The target is the type III secretion apparatus protein OrgA/MxiK from Burkholderiaceae.

Target sequence: MTSIEPNIARLYTLIWRPGASMHPLWWKMLELDACQPVYCTIPHCRRWIDQAIVARRKFPAAVAPCALTPLESHVLSLSERLPALLLALGLLRLAQPEYWVLKSYLKVVQPYLDAVSCAQLNMFSTARAPEGFYARDTRATLVEPEQLIEVAWMHGAAALAGALPNRQTAHSNHALRALEILFAPGIFNTVPLNKTPALFGLKMLFRLARFL

Starting minibinder: MSRRERRRSEAREKRILRVLAKLDGSGDPDKMRAFIEALINKPSEGGRRIIEFIMEEIEEEEDDDD

Computed backbone of the complex, before any changes:
Amino acid sequence: MTSIEPNIARLYTLIWRPGASMHPLWWKMLELDACQPVYCTIPHCRRWIDQAIVARRKFPAAVAPCALTPLESHVLSLSERLPALLLALGLLRLAQPEYWVLKSYLKVVQPYLDAVSCAQLNMFSTARAPEGFYARDTRATLVEPEQLIEVAWMHGAAALAGALPNRQTAHSNHALRALEILFAPGIFNTVPLNKTPALFGLKMLFRLARFL
Amino acid sequence: MSRRERRRSEAREKRILRVLAKLDGSGDPDKMRAFIEALINKPSEGGRRIIEFIMEEIEEEEDDDD
Repeated sequence: MTSIEPNIARLYTLIWRPGASMHPLWWKMLELDACQPVYCTIPHCRRWIDQAIVARRKFPAAVAPCALTPLESHVLSLSERLPALLLALGLLRLAQPEYWVLKSYLKVVQPYLDAVSCAQLNMFSTARAPEGFYARDTRATLVEPEQLIEVAWMHGAAALAGALPNRQTAHSNHALRALEILFAPGIFNTVPLNKTPALFGLKMLFRLARFL
Repeated sequence: MSRRERRRSEAREKRILRVLAKLDGSGDPDKMRAFIEALINKPSEGGRRIIEFIMEEIEEEEDDDD
């Protein structure tokens, strides 16, 4: 009897038991909102509900048992914290300190990043980021507080999508696609960053994970 | 959604959970699976009818005190 590699186990849980960790808006998007309270309350029903989730999100029926790349493995090891970490990365890409200083923004950010974590974001700003890392619209009007989480998540997702392996290959383990359920639907419908700024962003994500 | 619509939705949710908990406790996996499959396919008229039939049957058994 052999133990399963932990990050492969995390991946398979995201793929085949998505109801346990998926963002609440997926229940309505997949027309399974009636099943959400059942999933939470009656464990014997979870298998059937998870099968419906997998089918309706049209996840590939066959997932190749390919080895995880080191980057995939590292990102999967952070899966429980990823909504907070990707939010922090997106805020750094937006490069508007008001989002982690002003009360109206702190209020919406605090479910993910406490006040200490927000204060630490200033330490991660750098003039030496590669071209394309910072969002180009740094002079735009601030996003409304109600929209900040989704906007920041999209900017973090662009870095993640640019850094991880492409889902086009037949031998994909689909790690990026599996991680999408941790976020509201549509967050990963974004243009991936080019490889150089994306890899810089992923290194920043790993630094955020150590210090936040 | 109005306050009245929300209360009706919550009441139906509690009713569904109560019925499923009884099915789970009685060890009737075929009926439990049929109920869940109907709930998954709820938009269909057939699915709604199966749900209502099973709920009424179980609630009738709960009230039966001969």

Nothing here comes from a binding experiment; every structure and every effect is a prediction.

## Candidate 1

We begin with E13D/L17S/L20W, in the binder's first helix. Glu13 rests against the target's Pro37, Leu17 against its Pro37, Val38 and Thr41, and Leu20 against its Val38 and Ile42.

The predicted result is a large regression from the baseline, our starting design. No reliable binding arrangement emerges. Serine may leave this largely nonpolar patch uncovered, or tryptophan may crowd it.

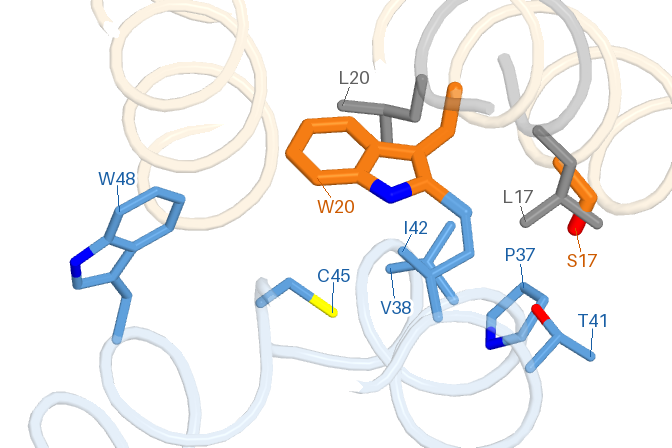
L20W and L17S near target Pro37, Val38, Thr41 and Ile42, with old side chains gray, new ones orange and target residues blue. These views use one predicted model apiece and draw its polar contacts as dashes; the text goes by what most predictions agree on, which may be fewer bonds.

## Candidate 2

Next comes E13L/L17V, replacing the glutamate beside the target's Pro37 and the leucine spanning its Pro37, Val38 and Thr41.

Against the target, this makes for a worse predicted binder. Leu13 adds the target's Ala34, Val17 keeps all three partners, and the binder's Ile36 reaches target Ile49. These contacts don't explain the loss, though valine's shorter reach and weaker helix preference might.

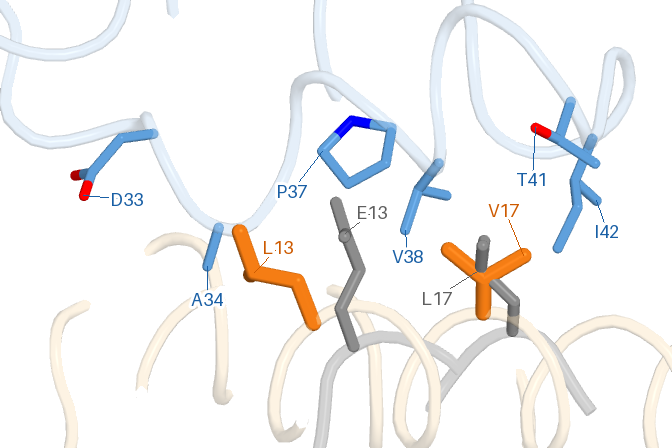
L17V and E13L beside target Ala34, Pro37, Val38 and Thr41.

## Candidate 3

L17F/I36Y puts aromatic rings into two helices. Leu17 covers the target's Pro37, Val38 and Thr41, while Ile36, in the second helix, meets its Cys45 and Trp48.

The way I see it, the prediction is a heavy loss for binding. The binder finds no convincing placement, perhaps because one or both rings are too bulky.

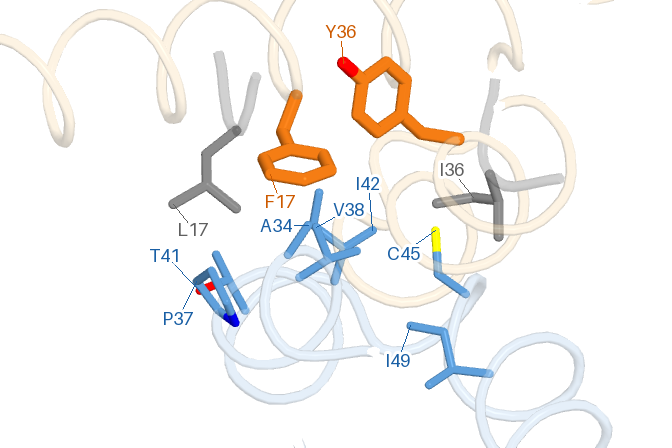
I36Y and L17F, overlaid on the baseline's pose, near target Val38, Thr41, Cys45 and Ile49.

## Candidate 4

E13W/L17R/A21V returns to the first helix. Glu13 and Leu17 share the target's Pro37, Leu17 also meets its Val38 and Thr41, and Ala21 grazes its Ile42.

The combination sharply weakens predicted binding, leaving the docking uncertain. Arginine's charge seems ill suited to this patch, but either other enlargement could contribute.

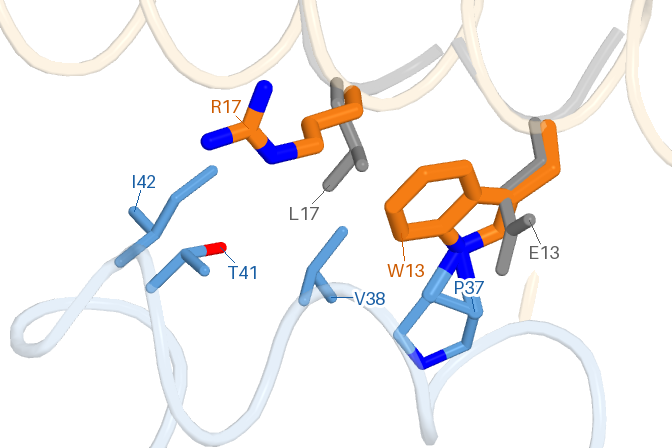
L17R and E13W beside target Pro37, Val38, Thr41 and Ile42.

## Candidate 5

Now take D24T/R33Y. Asp24, in the first helix, touches the target's Ile42 and His44 and hydrogen-bonds to that histidine. Arg33, in the second, lies against the target's Trp48.

Compared with the baseline, the pair is predicted to reduce affinity greatly. There is no dependable complex to inspect. Threonine may disturb the contact with His44, or a rigid ring may fit less easily than flexible arginine.

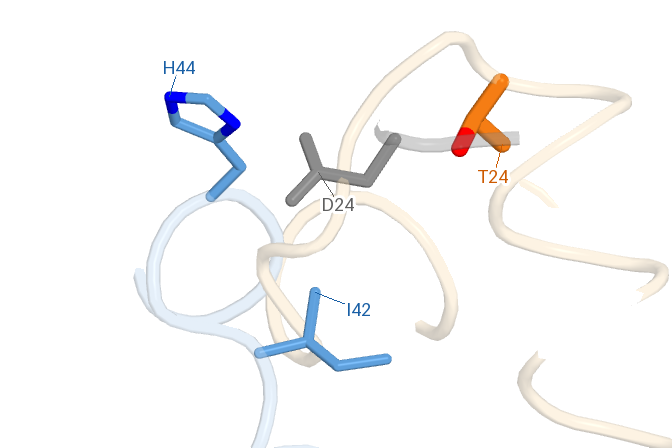
D24T, overlaid on the baseline's pose, near target Ile42 and His44.

## Candidate 6

L17R/I36H replaces the leucine facing the target's Pro37, Val38 and Thr41 and the isoleucine facing its Cys45 and Trp48.

For predicted binding, we record a steep regression, with no settled arrangement. Burying polar groups without partners is costly, and either substitution could incur that cost.

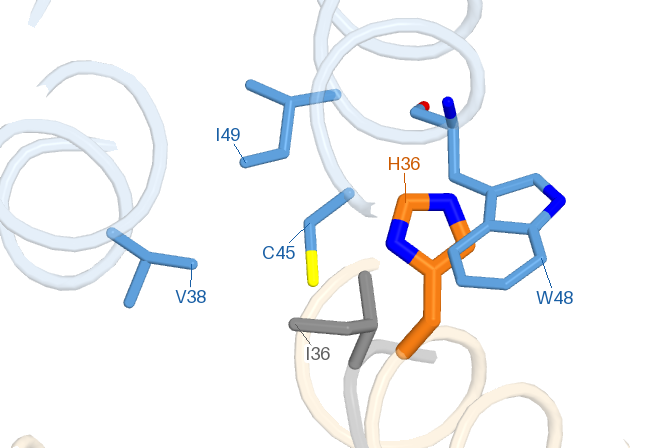
I36H, overlaid on the baseline's pose, near target Val38, Cys45, Trp48 and Ile49.

## Candidate 7

I16V/P29Y changes two marginal contacts. Ile16, in the first helix, brushes the target's Val38, and Pro29, early in the second, brushes its Trp48.

These mutations make for a better predicted binder, and both enter the baseline. Val16 stays marginal, while Tyr29 settles against the target's His44. The binder's Asp24 gives up that histidine, hydrogen bond included, and its Met32 leaves target Cys45. The new ring contact plausibly outweighs those losses, although neither mutation is tested alone.

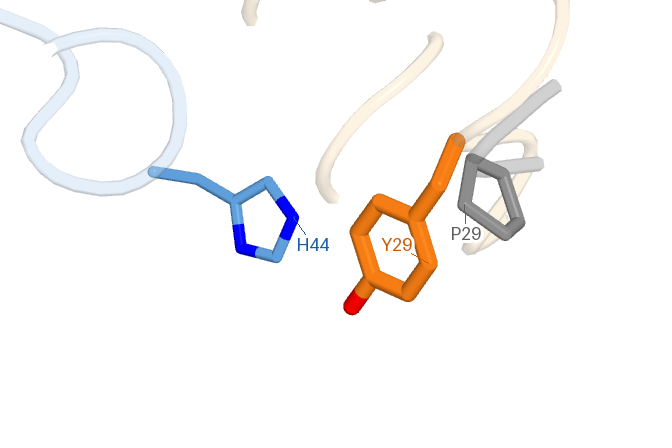
P29Y beside target His44.

## Candidate 8

Consider R8E/L17I/M32A. Arg8 has no lasting target contact, and Leu17 covers the target's Pro37, Val38 and Thr41. Met32, in the second helix, touches its His44 and Trp48.

I read this as a major loss for predicted binding. No trustworthy complex forms. Alanine may leave a gap where methionine sat, and isoleucine branches differently from leucine, so either could loosen the fit.

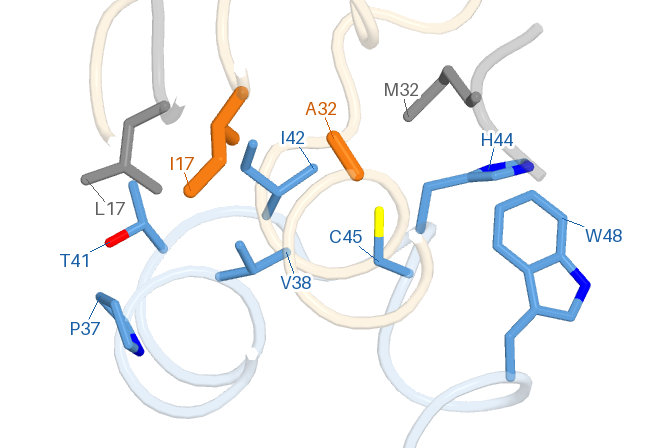
L17I and M32A, overlaid on the baseline's pose, near target Val38, Thr41, His44 and Trp48.

## Candidate 9

R33W/L39Y alters the second helix, where Arg33 leans on the target's Trp48 and Leu39 only skims its Ala34, Cys35 and Val38.

This greatly weakens predicted binding, and the binder's position becomes unclear. Both candidates with a ring at position 33 have now lost, hinting that rings fit poorly there, though each carries another mutation.

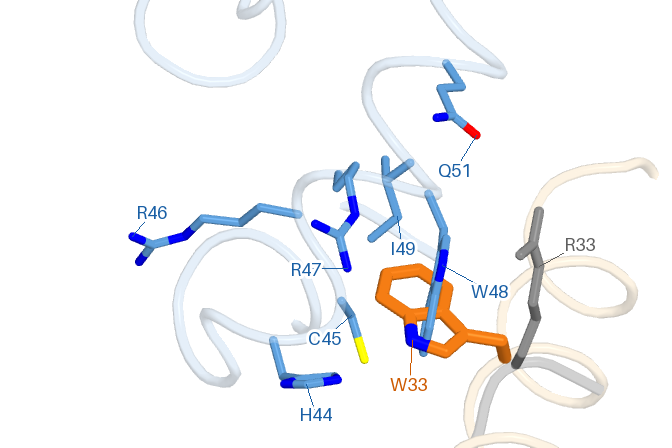
R33W, overlaid on the baseline's pose, near target His44, Arg47, Trp48 and Gln51.

## Candidate 10

E13L/L39Y/P43K spans the interface. Glu13 touches the target's Pro37, and Leu39 skims its Ala34, Cys35 and Val38. Pro43, in the loop after the second helix, lies just within reach of its Glu31.

The trio is predicted to enhance affinity and becomes the baseline. Leu13 keeps Pro37, Tyr39 sits firmly against Ala34 and Cys35, and Lys43 forms a salt bridge with Glu31. Elsewhere, the binder's Leu17 trades target Pro37 for Ile42, its Leu20 gains Cys45, and its Asn41 hydrogen-bonds to Arg56.

Fuller packing and paired charges probably help, but we cannot divide the credit. Notice that E13L and L39Y each appeared in a losing candidate, which points suspicion at their earlier companions, L17V and R33W.

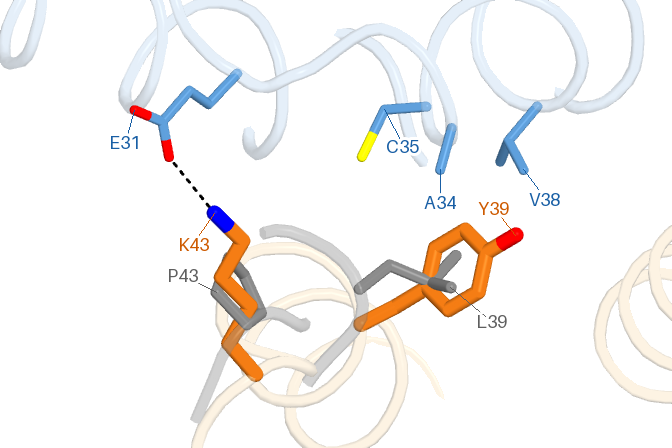
L39Y and P43K beside target Glu31, Ala34, Cys35 and Val38.

## Candidate 11

M32G/Y39L shrinks two second-helix residues. Met32 currently touches the target's Trp48, and Tyr39 its Ala34 and Cys35.

The prediction shows a severe regression from the baseline, without a credible binding arrangement. Leucine served at position 39 before, so I suspect glycine more: it removes the side chain and tends to destabilize helices.

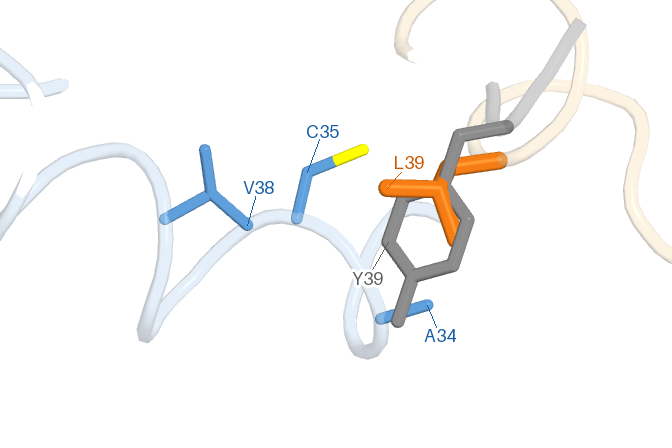
Y39L beside target Ala34, Cys35 and Val38.

## Candidate 12

V16E/L17K places charges in the first helix. Val16 grazes the target's Val38, while Leu17 lies across its Val38, Thr41 and Ile42.

That makes for a far worse predicted binder. Glu16 holds no steady contact. Lys17 touches the target's Pro37 and Val38 and hydrogen-bonds to the Pro37 backbone, but abandons Thr41 and Ile42. One hydrogen bond apparently cannot repay the lost packing and added charges.

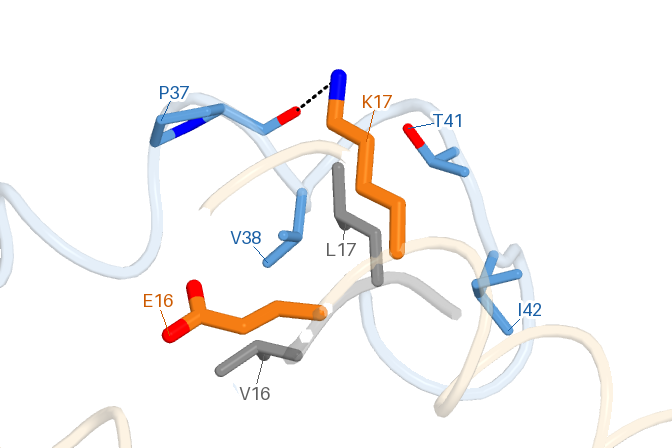
L17K and V16E near target Pro37, Val38, Thr41 and Ile42.

## Candidate 13

In I36V/G47A, the outgoing isoleucine touches the target's Cys45 and Trp48. The glycine, in the third helix, has no regular target partner.

To my eye, this is a gain for predicted binding, and we carry both mutations forward. Val36 keeps both partners, Ala47 stays off the target, and the binder's Ile40 now reaches target Ile49. A smaller side chain may allow closer seating, or alanine may steady its helix.

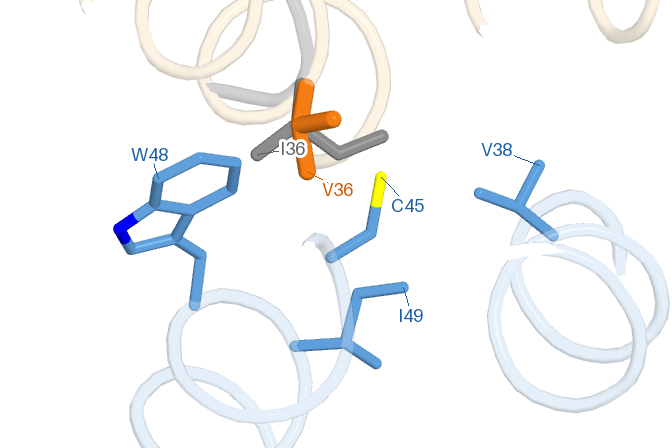
I36V beside target Val38, Cys45, Trp48 and Ile49.

## Candidate 14

D28N/E52R changes Asp28, in a binder loop, and Glu52, in the third helix. Neither consistently touches the target.

The pair has essentially no effect on predicted binding, so the baseline stands. The new residues also stay clear of the target, which probably explains the tolerance.

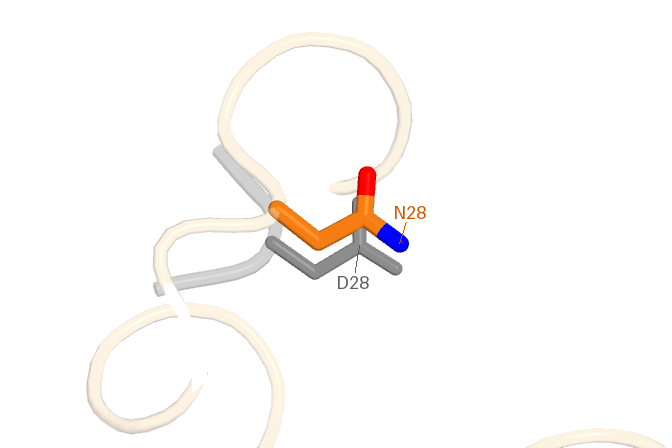
D28N, with no target residue close enough to draw.

## Candidate 15

Y29G/Y39A removes two second-helix rings. Tyr29 rests on the target's His44, and Tyr39 on its Ala34, Cys35 and Val38.

Compared with the baseline, this is predicted to reduce affinity drastically, and no clear docking survives. At least one ring probably matters, although glycine could also unsettle the helix.

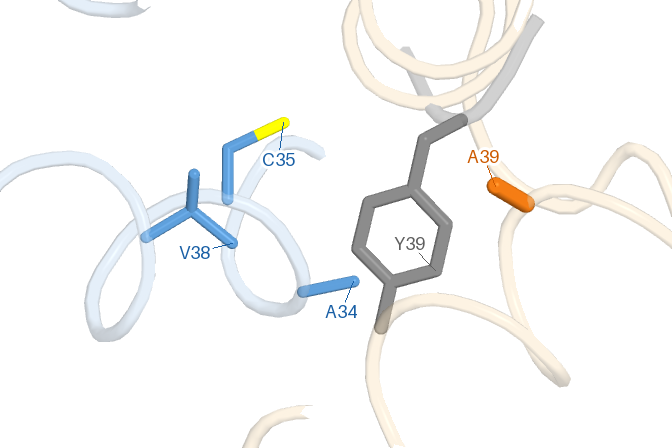
Y39A beside target Ala34, Cys35 and Val38.

## What the target wants

The best design is candidate 13, carrying E13L/I16V/P29Y/I36V/L39Y/P43K/G47A. It has a confidently modelled interface and is predicted to bind far better than the start.

Final sequence: MSRRERRRSEARLKRVLRVLAKLDGSGDYDKMRAFVEAYINKKSEGARRIIEFIMEEIEEEEDDDD

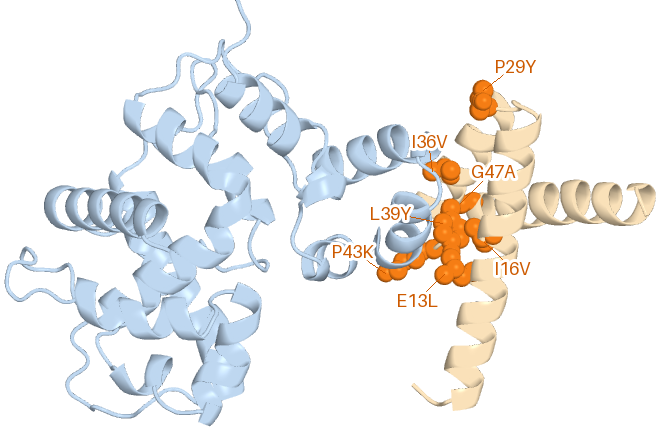
The final complex, with the target pale blue, the binder pale orange and side chains that differ from the start as orange spheres.

The predictions favor a mostly nonpolar face built from two helices. On the first, the binder's Leu13 meets target Pro37, Leu17 covers Val38 and Thr41, and Leu20 covers Val38, Ile42 and Cys45. On the second, the binder's Met32, Arg33 and compact Val36 gather around target Trp48, while its Ile40 meets Leu32, Ile49 and Ala52. Tyrosines suit the flanks, with Tyr29 against the target's His44 and Tyr39 against its Ala34, Cys35 and Val38.

At the rim, they favor polar partners. The binder's Lys43 pairs with target Glu31, and its Asn41 and the backbone of Ile40 hydrogen-bond to target Arg56.

They disfavor replacing the binder's Leu17, even conservatively, as well as shrinking Met32, putting rings at positions 33 or 36, and stripping both tyrosines. Because every candidate combines mutations, each of these preferences remains an inference.